The surface this antibody Fv covers on a class I cytochrome c from Saprospiraceae is mostly loop. One stretch sets acidic glutamates among leucines and an isoleucine, and it is flanked by a piece of helix and a short, polar strand.

Target sequence: MRPIFLLSFLLLGLFACEQPNAYGDGAMLYEKHCANCHGDQGEGLEELIPPLAQADALMQAGTAAACWVRYGLHGPILVNGQEFDNEMPENKALSAVEITNVLNYVRNSWGNKGEFLQLDQVQEQLLNCQK

Starting binder: VH: QVQLVQSGAEVKKPGSSVKVSCKASGYTFTSYLIHWVRQAPGQGLEWIGYIYLFLDKIEYNQKFKDKATITADESTNTAYMELSSLRSEDTAVYYCARRDDDKAYWGQGTLVTVSS VL: DIQMTQSPSTLSASVGDRVTITCSASSSVSSLHWYQQKPGKAPKLLIYTISSLASGVPARFSGSGSGTEFTLTISSLQPDDFATYYCHQPVYNPHTFGQGTKVEVK

A model of the two together, with the target as the first chain:
């Protein structure tokens, strides 16, 4: 492959070096749909909105957190020993793919270290949410 | 930097009303709660309520539900608290406040004096 | 309403003293803040969420407790620490403050 192939490899090399990580779309979705309430660093808001950063409830929930995103969260929840008894509004605008991406972003941001949720698992969870 | 600047002191007669302003700057106004707190002379602190514009949420201490009306104007980044049917026991310094996790931001306070 | 009762109401102390202020809630709260206030000034946040030190607050301040019993400690009182201290429960409506503890020169 002649100079065009070498140029193509250079462009592919640049593309590969700048390849978006698995969380790229999740970060944009978080900023657009979640950050106004949960904060840019997942810090939450006073005693009204729980943190997502290093949040035991988020990390223990696994795919069940998808139900909170789609259908909201009502009634009390304990997050890092603090009780939060406020409503999280539903967000039916996000698709299962988008919910998977944003959950994998928050579960691996701000000190969180969570296993990657699979789309099939999230889709199955969303069919079985207890509203 | 985050600032809350309140309107000046007021002297009012019993039965009248007053509207205290709290102009916010240095942050996205709708994204945080603005609390109102009062302190009568020589006394402790008393929570009145808050407004949270992002969710259109206003909460009141039941004690103040018929006394105080909390509003805000997004176009001027200003929160307001109106006190009605003023009595001498409403004489206090009134504060607006916003909190982050590790910081709190308070207005300078507005003295409302109710005397005949 | 959750009543917050501070003890003592007034405390006379000298520079260098260890100062302890307690706050008792009439029912359990999962979060509590401590504020400092000097005459003519707005309150200043010292401790948030029971035990976390607020930004810019000296390490001689600490908070502890759970349930209904909470403590603010100043390990070695400094001249700047003569003030009134309030505990505050921000969890249940109405949010309530303790009546205050005035720390004054002995």
């Amino acid at each position: 492959m002649r100079p065009i192939f070498l140029l193509s490899f250079l462009l592919l090399g640049l593309f590969a070096c700048e390849q978006p990580n698995a969380y790229g779309d999740g970060a944009m979705l978080y900023e657009k749909h979640c950050a106004n309430c949960h904060g840019d660093q997942g810090e939450g808001l006073e005693e009204l909105i729980p943190p997502l950063a290093q949040a035991d409830a988020l990390m223990q929930a696994g795919t069940a957190a998808a139900c909170w995103v789609r259908y909201g969260l009502h009634g009390p929840i304990l997050v890092n020993g603090q009780e939060f008894d406020n409503e999280m509004p539903e967000n039916k605008a996000l698709s299962a793919v988008e919910i998977t991406n944003v959950l994998n972003y928050v579960r691996n941001s701000w000190g969180n270290k969570g296993e990657f949720l699979q789309l099939d698992q999230v889709q199955e969870q969303l069919l079985n949410c207890q509203k | 930097q985050v600032q809350l600047v309140q309107s000046g002191a007021e002297v009012k007669k019993p039965g009248s009303s007053v509207k205290v302003s709290c102009k916010a700057s240095g942050y996205t106004f709708t994204s945080y709660l603005i609390h109102w707190v009062r302190q009568a002379p020589g006394q402790g602190l008393e929570w009145i309520g808050y407004i949270y514009l992002f969710l259109d949420k206003i909460e009141y201490n039941q004690k103040f539900k018929d006394k105080a009306t909390i509003t805000a104007d997004e176009s001027t980044n200003t929160a307001y608290m109106e006190l009605s049917s003023l009595r001498s026991e409403d004489t206090a310094v009134y504060y607006c406040a916003r909190r982050d996790d590790d910081k709190a931001y308070w207005g300078q306070g507005t003295l409302v004096t109710v005397s005949s | 309403d959750i009543q917050m009762t501070q003890s003592p109401s007034t405390l006379s102390a000298s520079v260098g003293d260890r100062v302890t202020i307690t706050c008792s809630a009439s029912s359990s709260v999962s979060s509590l803040h401590w504020y400092q206030q000097k005459p003519g000034k707005a309150p200043k946040l010292l401790i948030y969420t029971i035990s976390s030190l607020a930004s810019g607050v000296p390490a001689r301040f600490s908070g502890s407790g759970s349930g209904t019993e909470f403590t603010l400690t100043i390990s070695s009182l400094q001249p700047d620490d003569f003030a009134t201290y309030y505990c505050h429960q921000p969890v249940y409506n109405p949010h309530t403050f303790g009546q205050g503890t005035k720390v004054e020169v002995k």

All structures and binding effects here are predictions from modeled interfaces, not measurements. Binder residues carry H: for the heavy chain or L: for the light chain, and target residues have no prefix. Numbering runs sequentially along each chain rather than following an antibody scheme.

## Round 1: L:P90Y

Following L:P90Y, predicted affinity falls far below that of the starting design, which remains the current lead. L:Pro90, in CDR-L3, rests against the target's Glu47. The tyrosine variant cannot be placed reliably, but a plausible reading is that its large ring finds no room there.

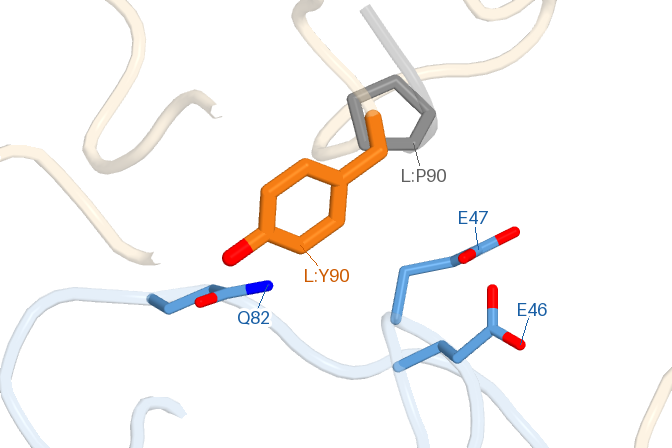
L:P90Y near Glu46, Glu47 and Gln82, with the old side chain in gray, the new one in orange and target residues in blue. Here and below, any dashes link polar atoms that lie close in one sampled model; the description keeps to bonds found in a majority of the models.

## Round 2: L:P90I

Modeled next is L:P90I, and it appears to impair binding severely. Where proline lay against Glu47, isoleucine yields no trustworthy structure. Though smaller than tyrosine, its branched side chain may still crowd the glutamate.

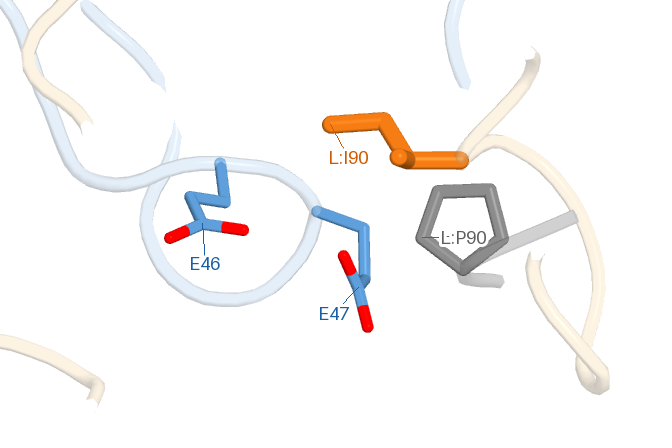
L:P90I beside the target's Glu46 and Glu47.

## Round 3: H:Y52I/L:S30N

With H:Y52I/L:S30N, the binder is expected to bind much less strongly. H:Tyr52, in CDR-H2, lies against the hydrophobic Leu45, Leu48 and Ile49. L:Ser30, in CDR-L1, touches Gln82 and hydrogen-bonds to the backbone of Glu83. The variant's placement is uncertain, and either mutation, or both, could be responsible.

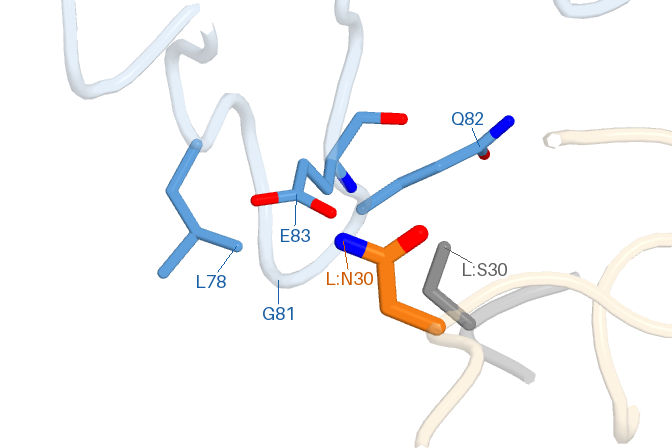
L:S30N with the target's Leu78, Gly81, Gln82 and Glu83.

## Round 4: H:Y50G

After H:Y50G, computed affinity drops steeply against the current lead. H:Tyr50, in CDR-H2, only grazes Leu48, and the variant has no dependable bound structure, so the contacts do not explain the loss. Perhaps the ring supports the neighboring binding loops in a way glycine cannot.

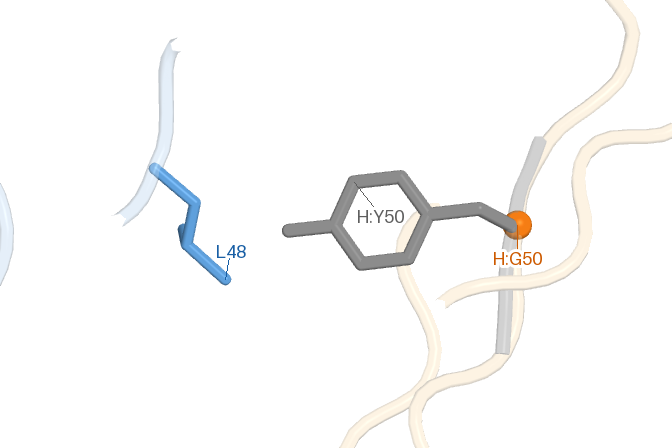
H:Y50G laid onto the earlier design's pose, next to the target's Leu48.

## Round 5: H:R99L

The mutation modeled here, H:R99L, appears to weaken binding greatly. H:Arg99, in CDR-H3, leans on Glu46 and forms a salt bridge with Glu47. The leucine variant finds no convincing fit, probably because it offers a greasy, uncharged group to an acidic patch.

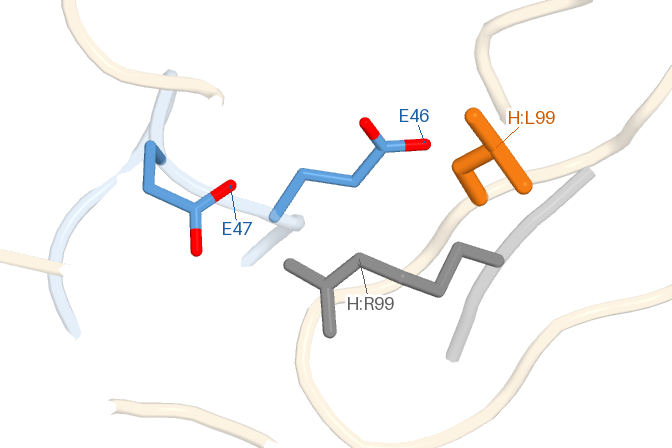
H:R99L overlaid on the earlier pose, with the target's Glu46 and Glu47.

## Round 6: H:S31N

If the binder carries H:S31N, it is predicted to bind more strongly. H:Ser31, in CDR-H1, only brushes Asn36 and Leu45, whereas asparagine settles against Asn36 on the helix and hydrogen-bonds to it. The longer amide side chain seems to span a gap that serine leaves open. This variant becomes the current lead.

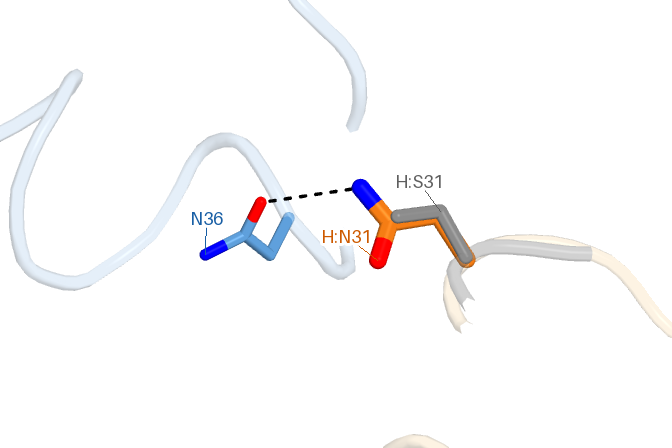
H:S31N beside the target's Asn36.

## Round 7: H:L55I

Following H:L55I, predicted affinity decreases sharply from the new lead. H:Leu55, in CDR-H2, sits against Cys37, while isoleucine keeps no lasting contact with the target. The two are isomers, so shape is the likely issue: branching closer to the backbone may draw the side chain away from the helix.

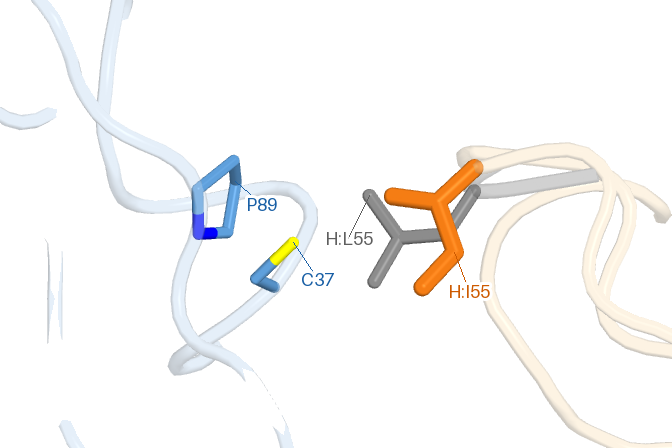
H:L55I with the target's Cys37 and Pro89.

## Round 8: H:F54H

This round models H:F54H, which appears to impair binding. Both rings at this CDR-H2 position lie against Asn36 and Cys37, so the contacts alone do not show why. Histidine is smaller and more polar, and may gain less from being buried there.

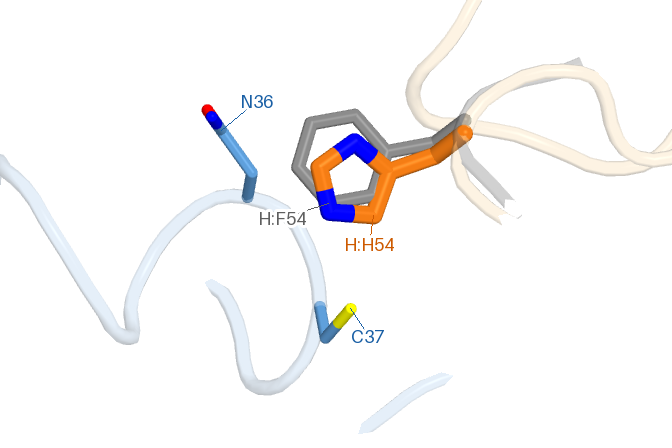
H:F54H alongside the target's Asn36 and Cys37.

## Round 9: H:L33V/H:K57R

Given H:L33V/H:K57R, the binder is expected to hold the target far more weakly. H:Leu33, in CDR-H1, nestles against Leu45 and Glu46, while H:Lys57, in CDR-H2, skims Leu48 and Asn86. No reliable complex emerges for the variant. Valine may be too short, but its effect cannot be separated from the arginine's.

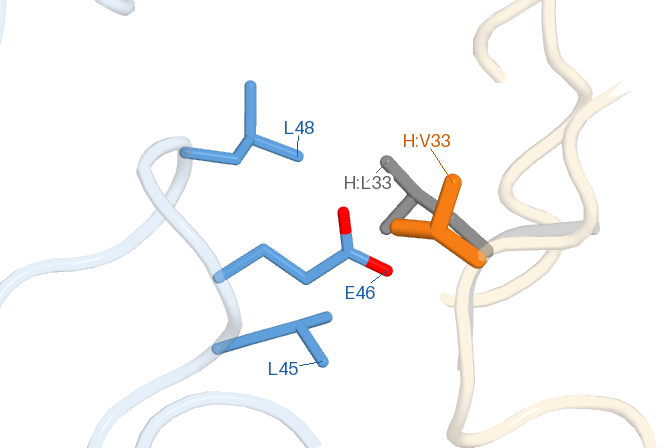
H:L33V placed on the earlier pose, with the target's Leu45, Glu46 and Leu48.

## Round 10: H:Y32R

With H:Y32R, modeled affinity declines relative to the current lead. H:Tyr32, in CDR-H1, rests on Leu45. Arginine instead forms a salt bridge with Glu43, and neighboring H:Asn31 loses its hydrogen bond to Asn36. The new charge pair apparently does not repay those losses.

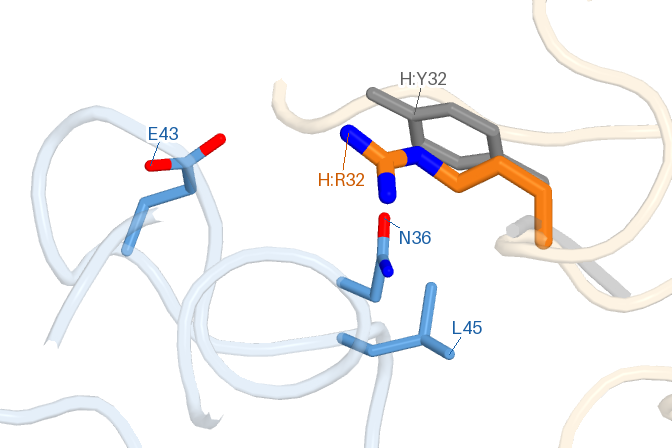
H:Y32R among the target's Asn36, Glu43 and Leu45.

## Round 11: H:Y52A/H:F54L

Modeled together, H:Y52A/H:F54L appear to damage binding badly. They remove the H:Tyr52 ring from Leu45, Leu48 and Ile49, and the H:Phe54 ring from Asn36 and Cys37. How the variant would sit is unclear. Lost aromatic surface is a likely cause, though neither mutation's share is known.

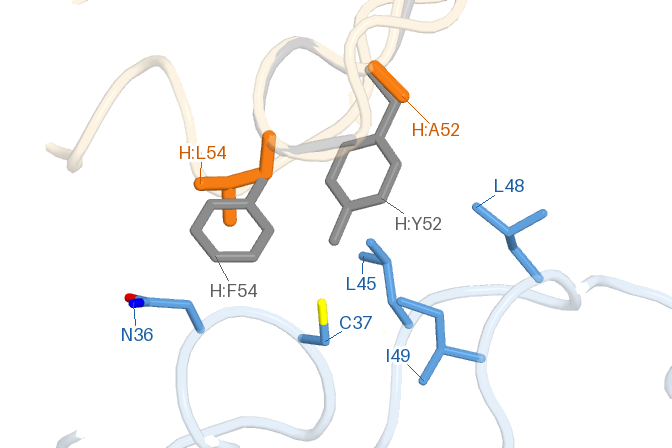
H:Y52A/H:F54L laid onto the earlier pose, with the target's Asn36, Cys37, Leu45, Leu48 and Ile49.

## Round 12: L:S31N/L:Y92K

If the binder takes on L:S31N/L:Y92K, it is predicted to bind more tightly. In CDR-L1, L:Asn31 keeps serine's hydrogen bond to Glu47 and contact with Gln82, and adds a hydrogen bond to Gln82. In CDR-L3, L:Lys92 replaces tyrosine's hydrogen bond to Glu83 with a salt bridge. Either change could help on this polar, acidic surface, and both pass into the current lead.

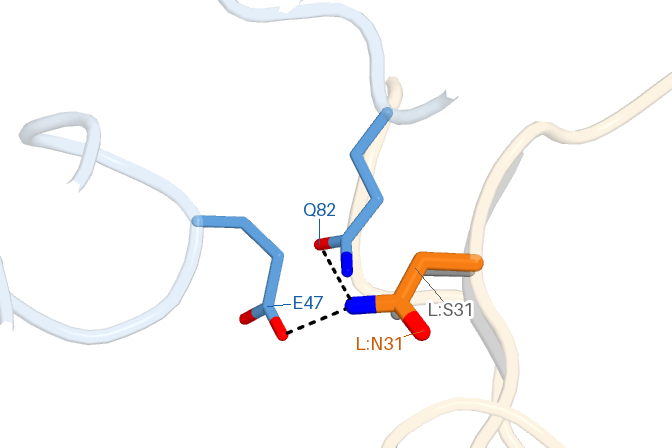
L:S31N with the target's Glu47 and Gln82.

## Round 13: H:K57R/L:N31Q

After H:K57R/L:N31Q, computed affinity decreases from the updated lead. H:Arg57 trades lysine's contact with Leu48 for packing and a hydrogen bond at Asn86. L:Gln31 keeps its ties to Gln82 and touches Glu47, but no longer hydrogen-bonds to that glutamate. Either loss could account for the decline.

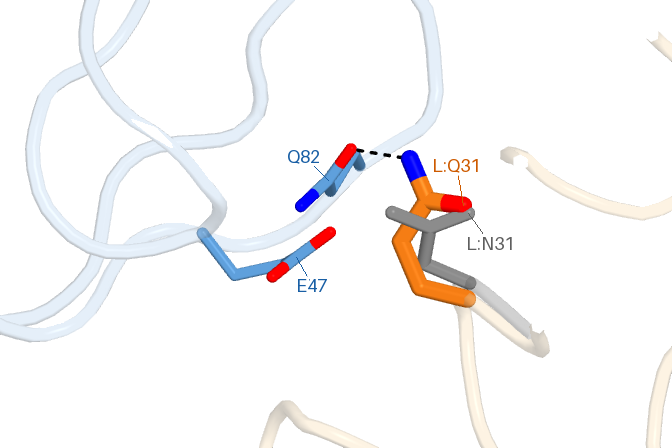
L:N31Q near the target's Glu47 and Gln82.

## Round 14: H:Y52Q

The modeled change is H:Y52Q, and it appears to impair binding heavily. The variant gives no credible bound arrangement, and a polar amide is presumably a poor substitute for a ring against Leu45, Leu48 and Ile49. Here H:Tyr52 changes alone, which suggests that its loss also contributed in rounds 3 and 11.

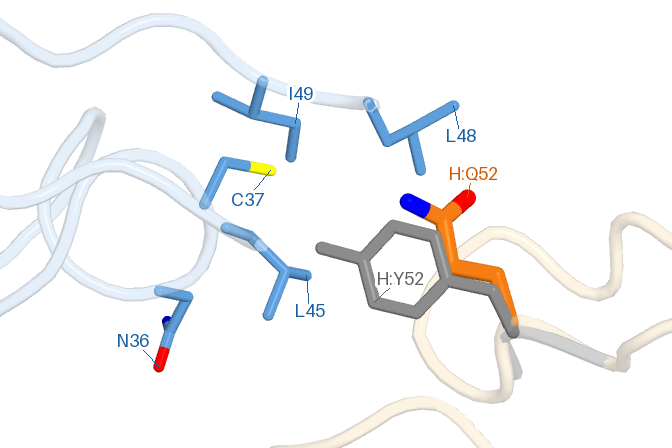
H:Y52Q overlaid on the earlier pose, with the target's Asn36, Cys37, Leu45, Leu48 and Ile49.

## Round 15: H:L33I

With H:L33I, the binder is expected to bind about as strongly as before. Isoleucine meets Leu45, Glu46 and Leu48 just as leucine does, and H:Asn31 picks up packing against Asn36. Unlike H:Leu55, this position seems to tolerate different branching. The mutation is not carried forward.

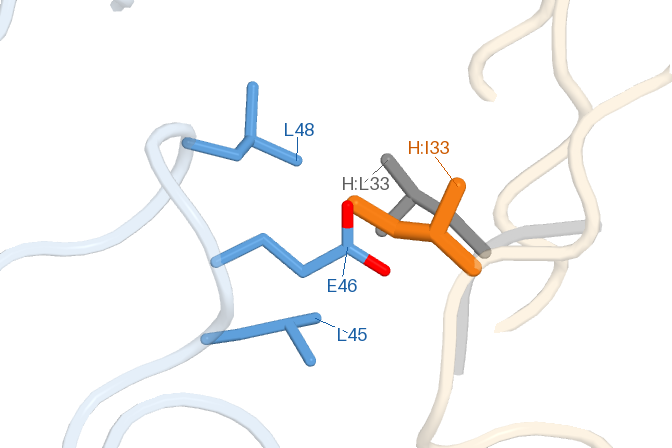
H:L33I beside the target's Leu45, Glu46 and Leu48.

## Round 16: L:P90A

Following L:P90A, predicted affinity increases over the current lead. Alanine makes only glancing contact with Glu47, less than proline did, but H:Arg99 gains a salt bridge with Glu46 and H:Asn31 gains packing against Asn36. A small side chain may let the interface settle where tyrosine and isoleucine would crowd it. The mutation joins the lead.

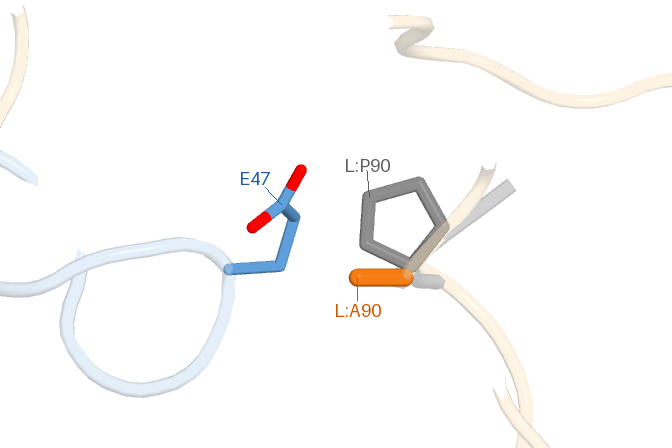
L:P90A next to the target's Glu47.

## Round 17: L:N31S

Modeled here is the reversion L:N31S, which appears to weaken binding, so asparagine stays. Serine still touches Gln82 but lacks the hydrogen bond to Glu47, although it made one in the starting design. This supports a contribution from L:Asn31 itself, perhaps because its longer reach matters in the present interface.

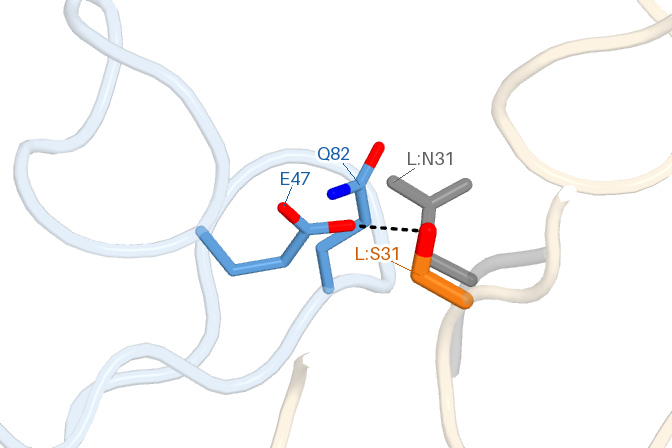
L:N31S with the target's Glu47 and Gln82.

## The resulting design

The best design is the lead from round 16, carrying H:S31N/L:S31N/L:P90A/L:Y92K. It is predicted to bind far better than the starting design, and its interface is modeled with confidence.

Final sequence: VH: QVQLVQSGAEVKKPGSSVKVSCKASGYTFTNYLIHWVRQAPGQGLEWIGYIYLFLDKIEYNQKFKDKATITADESTNTAYMELSSLRSEDTAVYYCARRDDDKAYWGQGTLVTVSS VL: DIQMTQSPSTLSASVGDRVTITCSASSSVSNLHWYQQKPGKAPKLLIYTISSLASGVPARFSGSGSGTEFTLTISSLQPDDFATYYCHQAVKNPHTFGQGTKVEVK

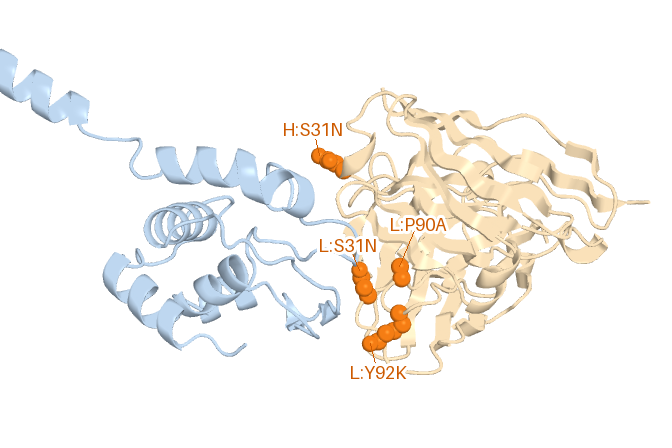
The whole final complex, with the target in pale blue, the binder in pale orange and side chains that differ from the start as orange spheres.

## What this target wants

Over Leu45, Leu48 and Ile49, the predictions favor broad hydrophobic side chains: tyrosine at H:32 and H:52, and leucine or isoleucine at H:33. They also favor keeping H:Tyr50 despite its scant contact. At the helix, they prefer the amide of H:Asn31 on Asn36, with H:Phe54 and H:Leu55 against Cys37.

Around Glu46 and Glu47, the favored design supplies positive charge and hydrogen bonds through H:Arg99 and L:Asn31, alongside H:His35 and L:His33, which are never varied. Nearby, small L:Ala90 fares best of the residues tried. On the strand, L:Ser30 bonds to the backbone of Glu83 and L:Lys92 pairs with its charge, though neither is tested alone.

The predictions argue against adding bulk at L:90, stripping the CDR-H2 rings or making them more polar, changing the branching at H:55, and removing the charge at H:99. They also disfavor reaching for a salt bridge with Glu43 at the cost of existing packing and hydrogen bonding.